# Interface mutations in a minibinder against a Chloroflexota nucleotidyltransferase domain

The binder covered a largely helical surface of the target, a polymerase beta nucleotidyltransferase domain-containing protein from Chloroflexota. Aliphatic and aromatic side chains lay among charged ones there, bordered by strand and loop residues.

Target sequence: MMRPRFFLPMAERERLLDRLRAQVEREAEVEFATVFGSFLDPELPFADIDVGLGLALGADPERYEIDRAADWSVALGYPVDVVVFTRAPLGLQVQILNGRPLLIRDVERFVELLERTGWEWMHWEPYVRQFLRELLP

Starting binder sequence: MTKEEAKYRLVYTFYAGRYVLTITFYLGEPSEELRRRYRDLLRLLVKLRLAFMDSGGKISPEDAIAEAIALAREFARRNGLPVELVVIEFRR

A model of the two together, with the target as the first chain:
Amino acid sequence: MMRPRFFLPMAERERLLDRLRAQVEREAEVEFATVFGSFLDPELPFADIDVGLGLALGADPERYEIDRAADWSVALGYPVDVVVFTRAPLGLQVQILNGRPLLIRDVERFVELLERTGWEWMHWEPYVRQFLRELLP
Amino acid sequence: MTKEEAKYRLVYTFYAGRYVLTITFYLGEPSEELRRRYRDLLRLLVKLRLAFMDSGGKISPEDAIAEAIALAREFARRNGLPVELVVIEFRR
Repeated sequence: MMRPRFFLPMAERERLLDRLRAQVEREAEVEFATVFGSFLDPELPFADIDVGLGLALGADPERYEIDRAADWSVALGYPVDVVVFTRAPLGLQVQILNGRPLLIRDVERFVELLERTGWEWMHWEPYVRQFLRELLP
Repeated sequence: MTKEEAKYRLVYTFYAGRYVLTITFYLGEPSEELRRRYRDLLRLLVKLRLAFMDSGGKISPEDAIAEAIALAREFARRNGLPVELVVIEFRR
């Protein structure tokens, strides 16, 4: 069975983002959260709401990628897919940090990650792009 | 220096309501001063985004976008970046 796709106007997507932020703010171990992917483009349907999370040291990523993803999906009435920042590959880390913020508890820490990841990605991005071109006919 | 000759392509995305602003800087080898100023710019952009989010509608998306562009332009001016190496793209 194909995954359902949803088409919501931006006003409804904004209300969902507010509700999601309220859920995420309850989690003390979440240091930052962003939304990325097709949910942010009101001209596109979406299959899920992609959330990137920065977690405090010692937090269990599976609690968020599995349990909280399920909880937030129930709360919002739409599928929520959670990616923990430290488990994401560099390119996805860049997408997370450049995503739409829900929560940033420590601005200086977030800016440090954004800067460092941006410089690191530029070192590797040409090689990754060339590799992908050679893999795909 | 041209875009093709640039060693680094630094991209920052700024969201305001339905609008998406993408700022791209094409740079040669950065000095430590340039790295520090870039971090300062990112701090201002992140703080602007948070202020927009917390404003309860008092800051319009258009005003937030204009301020983000102004911040990017000032960074470019202060660091002597030619206008053609600072690409600002706007989507509604």

The 92-residue minibinder met this surface mainly through its first helix and first strand. All structures and binding changes came from computational modelling of the interface, and none was measured. Each candidate was made from, and compared with, the incumbent, the best design up to that point.

## 1. L42Y

Predicted binding was far weaker with L42Y, in the binder's first helix, and the starting design remained the incumbent. Leucine and tyrosine both lay against target L114 and E115, so no lost contact explained the drop. The larger, hydroxyl-bearing ring may have fitted poorly where a compact aliphatic group had sat.

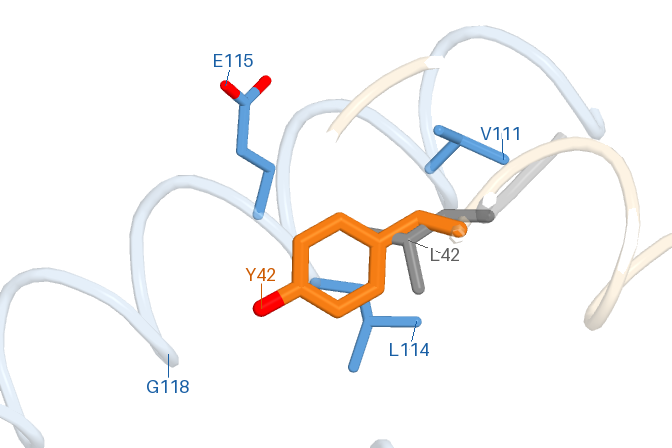
Binder L42Y is shown with the old side chain in gray, the new one in orange, and target V111, L114, E115 and G118 in blue. Dashes in these pictures mark polar contacts in a single prediction; the text follows the consensus of the predictions, so the two can differ.

## 2. L27I

L27I, in the second strand, was predicted to be beneficial and became the incumbent. Leucine had touched target W119, whereas isoleucine made no lasting target contact, and binder R91 lost its salt bridge to target D41. These changes did not account for the gain, although the preference of β-branched residues for strands may have contributed.

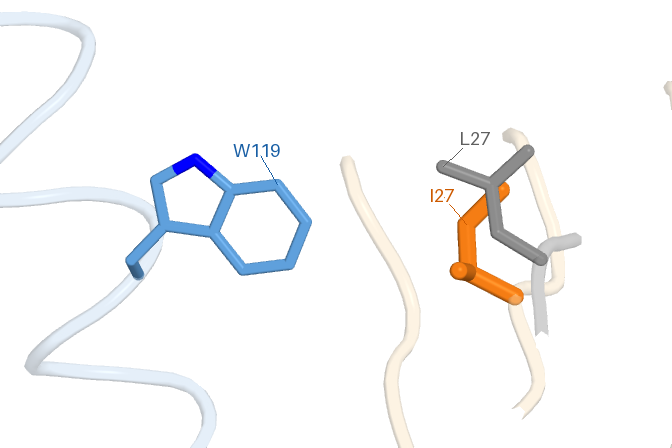
Binder L27I is shown near target W119.

## 3. R35L

Computed binding went down with R35L, in the first helix, and the mutation was dropped. Both side chains rested on target W119, but binder L10 and Y38 lost contact with that tryptophan in the candidate. Shortening the side chain and removing its charge may have loosened the surrounding packing.

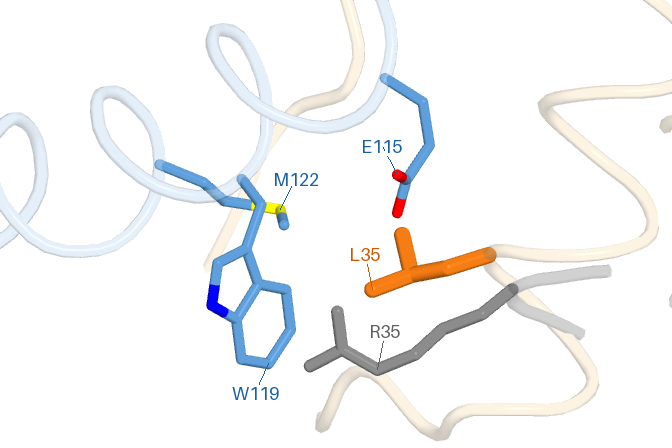
Binder R35L is shown with target E115, W119 and M122.

## 4. V46N

The V46N candidate was expected to be a far weaker binder and was set aside. From the first helix, valine had nestled against target F110 and V111, while asparagine only grazed target F110 and L114. Binder L50 also parted from target I104. A polar amide probably paid a price for shedding water on this hydrophobic patch.

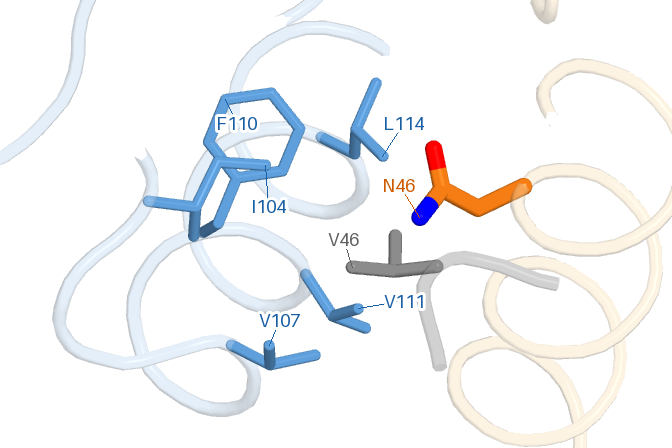
Binder V46N is shown among target I104, V107, F110, V111 and L114.

## 5. T13I

T13I, in the first strand, was predicted to be neutral and was not retained. Isoleucine kept the backbone hydrogen bond to target N98, which needs no particular side chain. It added packing against target N98 and F131 without a net benefit.

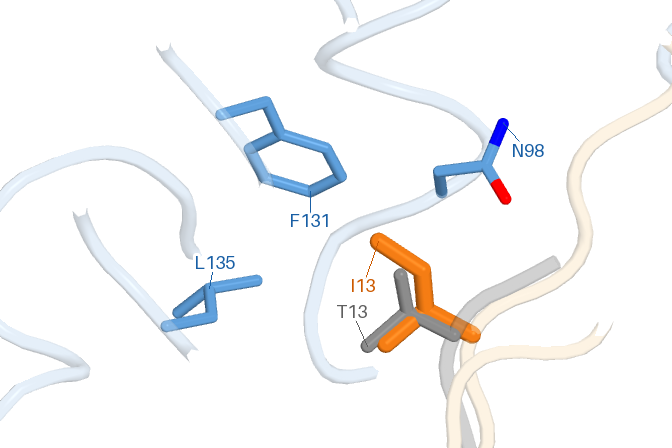
Binder T13I is shown with target N98, F131 and L135.

## 6. E4D, R43Q and V46A

Together, E4D in a loop and R43Q and V46A in the first helix made predicted binding far weaker, and the incumbent stood. Binder position 4 had no stable target contact in either form. Glutamine 43 still met target V111 but lacked arginine's salt bridge to target E108, and alanine 46 made only marginal contact with target V107 and V111. Lost hydrophobic packing would agree with the V46N result, but the mutations were not separated.

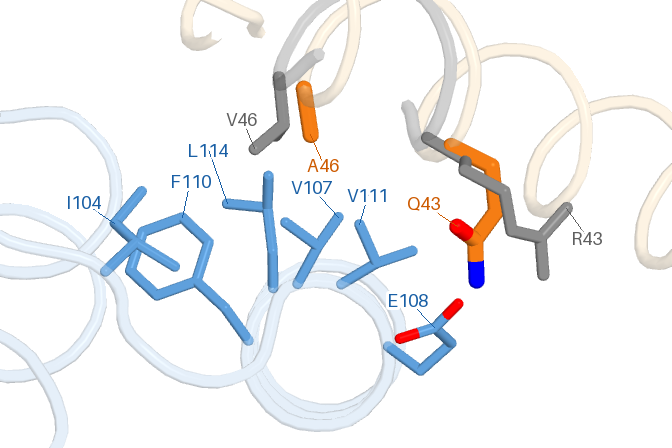
Binder R43Q and V46A are shown with target residues including V107, E108, F110 and V111.

## 7. K3Q

K3Q left computed binding about the same and was not carried forward. Neither lysine nor glutamine engaged the target from this loop near the binder's N terminus, which probably made the charge unimportant.

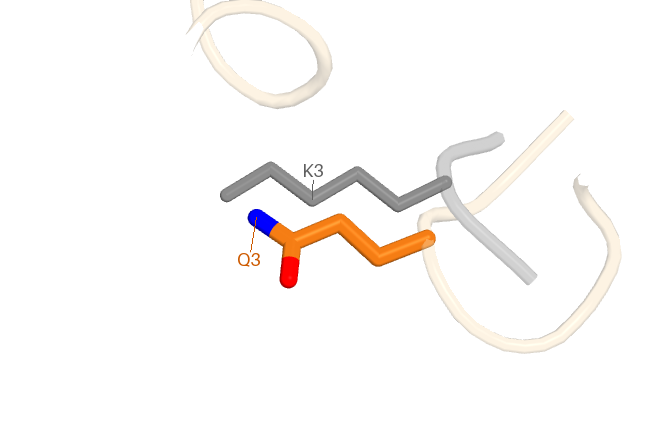
Binder K3Q is shown, with no target residue close enough to draw.

## 8. R49Q

Predicted binding was far stronger with R49Q, in the first helix, and this candidate became the incumbent. Glutamine stayed against target P101 but gave up arginine's hydrogen bond to the backbone of target G99, so no new contact explained the gain. In the starting design and some candidates, the arginine had lain close to target R100. Removing a positive charge from that neighbourhood may have relieved repulsion or lowered the cost of burial.

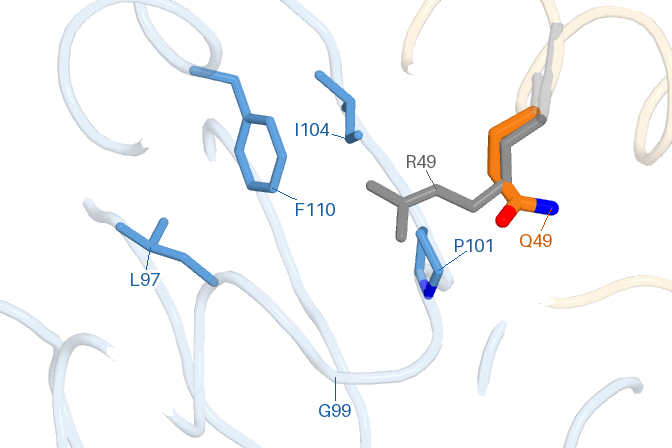
Binder R49Q is shown with target L97, G99, P101, I104 and F110.

## 9. R9L, P30V and R35W

The combination of R9L, P30V and R35W was predicted to be neutral and was not adopted. In the first strand, leucine 9 lost a salt bridge to target E125 and most contact with target M122, but removed a positive charge near target R129. Valine 30 in a loop and tryptophan 35 in the first helix each reached target M122 as well as W119, and the new tryptophan hydrogen-bonded to target E115. Gains and losses may have cancelled.

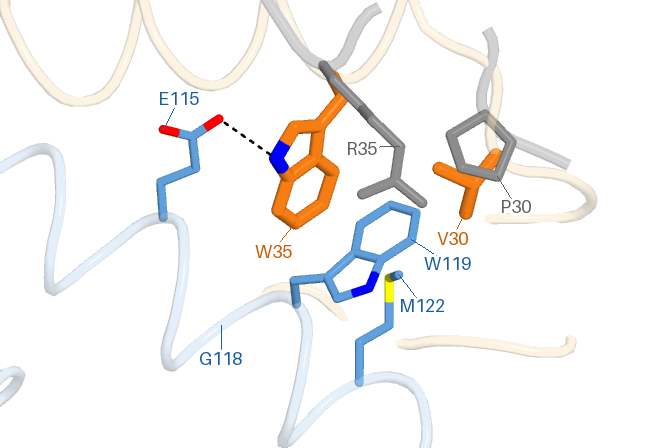
Binder R35W and P30V are shown with target E115, G118, W119 and M122.

## 10. R39Y, R43L and I88R

Computed binding went up with R39Y, R43L and I88R, and all three entered the incumbent. In the first helix, tyrosine 39 lay across target V111, E112 and E115, and leucine 43 stayed on target V111, although the salt bridges to target E115 and E108 were lost. In the third strand, where isoleucine had made no lasting contact, arginine 88 formed salt bridges with target D41 and E43. Binder K7 and F90 also gained contacts. Either hydrophobic coverage or the new charge pairing could have helped, but no mutation was tested alone.

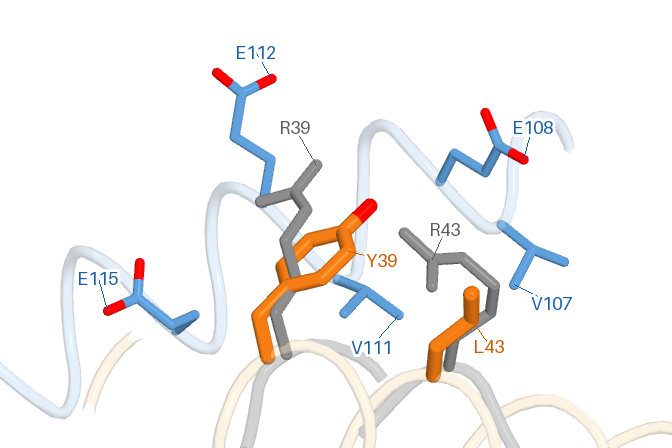
Binder R39Y and R43L are shown with target V107, E108, V111, E112 and E115.

## 11. S31N

S31N was expected neither to help nor to hurt, and serine was kept. Both small polar residues merely brushed target W119 from a binder loop, consistent with a peripheral role.

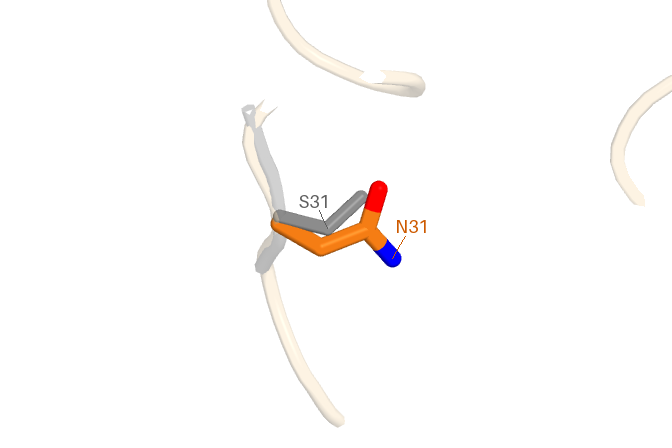
Binder S31N is shown, with no target residue within drawing range.

## 12. T13H

Predicted binding was essentially unchanged by T13H, so the incumbent kept threonine. Histidine leaned on target N98 without the original backbone hydrogen bond, while binder V11 formed one to the same residue. That replacement along the first strand may have compensated.

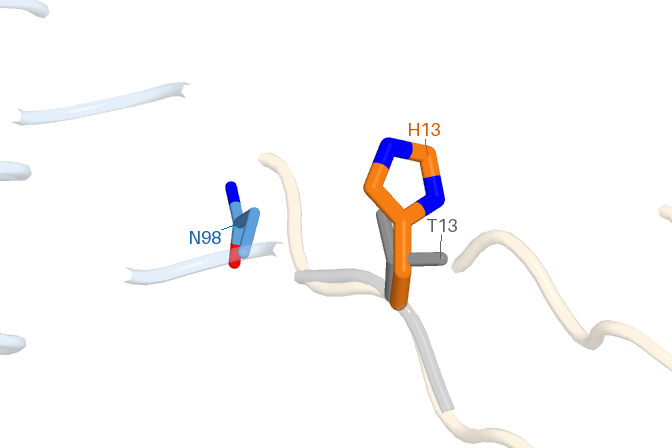
Binder T13H is shown beside target N98.

## 13. R88K

The third-strand mutation R88K was predicted to be neutral and was not taken up. Lysine preserved the salt bridge to target D41 but not the one to target E43. A positive charge near this acidic loop appeared to serve about equally well in either form.

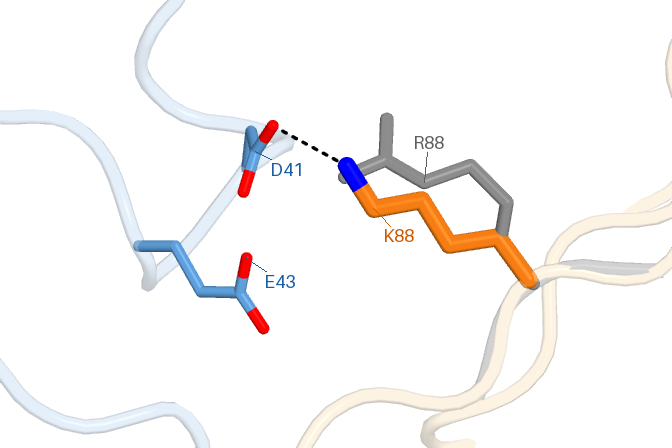
Binder R88K is shown with target D41 and E43.

## 14. K47L

Computed binding held level with K47L, in the first helix, and lysine stayed. Leucine settled against target V107, which lysine had scarcely reached. The added hydrophobic contact may have been too peripheral to matter.

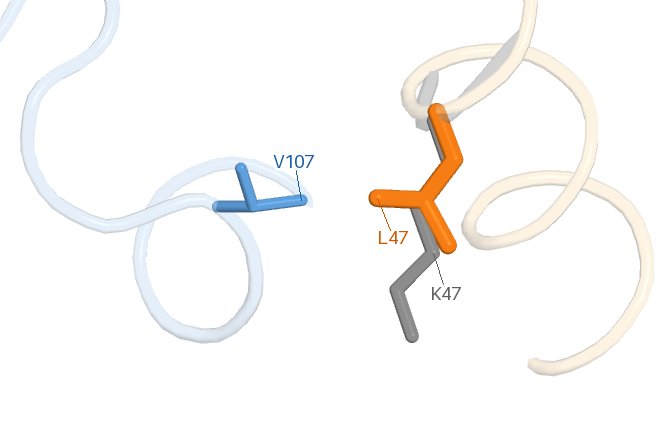
Binder K47L is shown next to target V107.

## 15. L42W

L42W was predicted to be strongly deleterious and was rejected. Tryptophan contacted target F110 and L114, where leucine had met L114 and E115, and the binder shifted on the target. Binder K7 lost its packing with target P126, as did binder Y8 with target M122. Taken with L42Y, this suggested that the helix position could not accommodate a large aromatic ring.

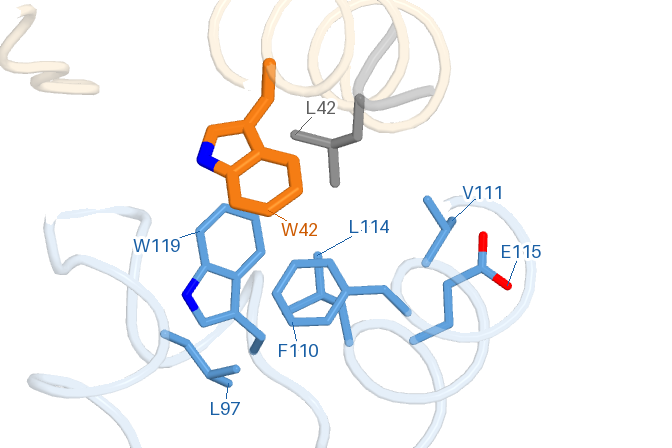
Binder L42W is shown with target residues including F110, L114, E115 and W119.

## 16. Y15L, R18M and L50F

The candidate carrying Y15L, R18M and L50F was expected to be a far weaker binder and was discarded. It could not be placed reliably on the target, so its contacts were unknown. In the incumbent, first-strand Y15 had contacted target L40, N98, G99 and R100 and hydrogen-bonded to the N98 backbone. Binder R18, in a loop, had only skimmed target M10, and binder L50, in the first helix, had rested on target I104. Loss of the tyrosine and crowding by phenylalanine were both plausible causes, but neither was isolated.

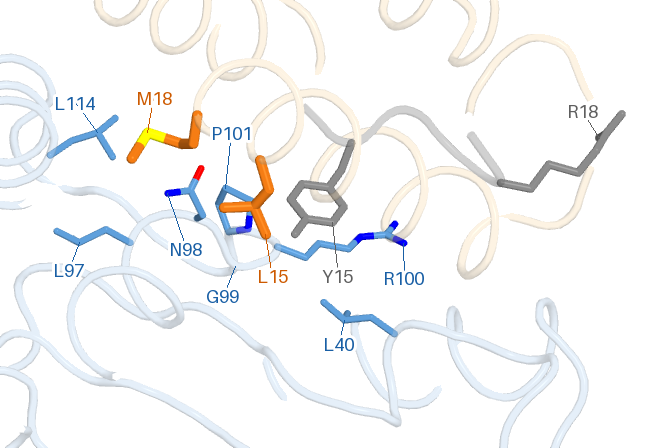
Binder Y15L and R18M are shown with the candidate laid onto the incumbent's pose, near target residues including L40, N98, G99 and R100.

## 17. Y12D

Y12D, in the first strand, made little difference to predicted binding and was not kept. Tyrosine's contact with target L114 disappeared, and aspartate hardly reached target N98. The backbone hydrogen bond to target N98 passed from binder T13 to V11, and binder Y38 met target E115. These adjustments may have offset the missing ring.

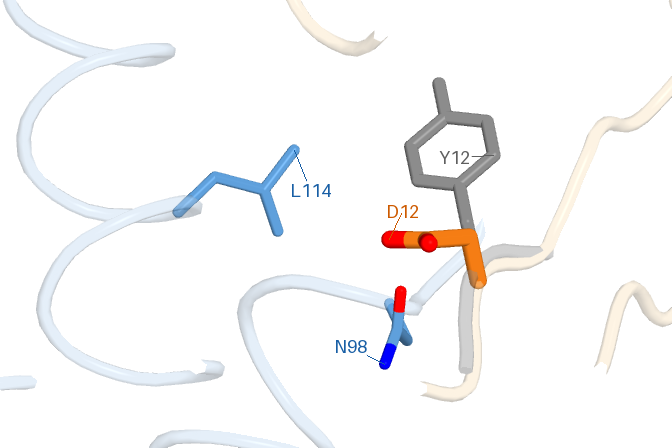
Binder Y12D is shown with target N98 and L114.

## 18. L48A

L48A was predicted to be neutral, leaving the incumbent in place. Neither side chain made lasting target contact from this first-helix position. A salt bridge appeared between binder D54 and target R21 without an evident benefit.

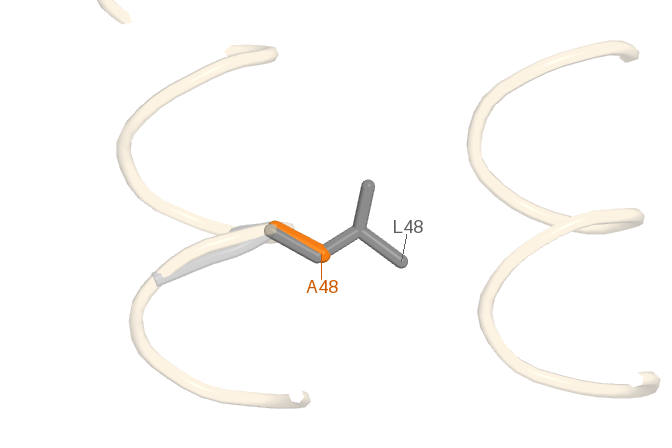
Binder L48A is shown, with no target residue near enough to include.

## Best design and interface preferences

The best design was candidate 10, which carried L27I, R39Y, R43L, R49Q and I88R. Its predicted binding was far stronger than that of the starting design, and its interface was modelled with confidence.

Final binder sequence: MTKEEAKYRLVYTFYAGRYVLTITFYIGEPSEELRRRYYDLLLLLVKLQLAFMDSGGKISPEDAIAEAIALAREFARRNGLPVELVVREFRR

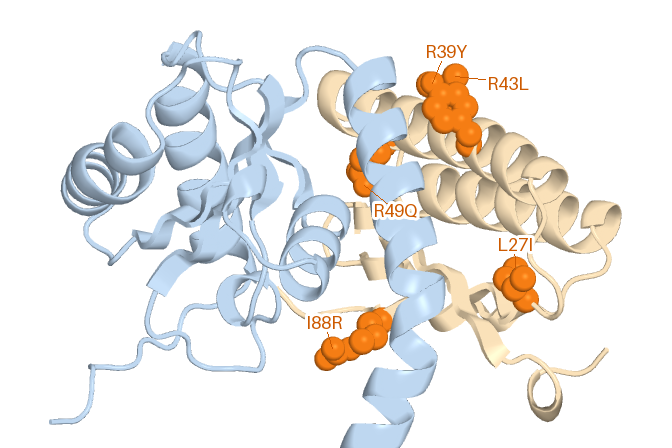
The final complex is shown with the target in pale blue, the binder in pale orange and the side chains that differ from the start as orange spheres.

The predictions favored a binder helix presenting moderately sized aliphatic side chains to target I104, V107, F110, V111 and L114. Binder L42 and V46 were the clearest requirements, with L50 packed alongside. Neutral glutamine was strongly preferred to arginine at binder position 49, beside target P101, and isoleucine was preferred to leucine at position 27.

Around this core, binder L10, P30, L34 and R35 covered target W119, while binder T13 and Y15 hydrogen-bonded to target N98. Binder Y39, L43 and R88 were favored as a set, combining packing on target V111 with a positive charge, arginine or lysine, at the acidic loop around target D41. The single mutations tried at binder positions 3, 12, 13, 31, 47 and 48 were tolerated without gain.

The predictions argued against large aromatic rings at binder position 42, a polar amide at 46, arginine at 49 and leucine at 35. They also disfavored the combinations that shrank binder V46 or replaced binder Y15 and L50, although the responsible mutations within those sets remained unresolved.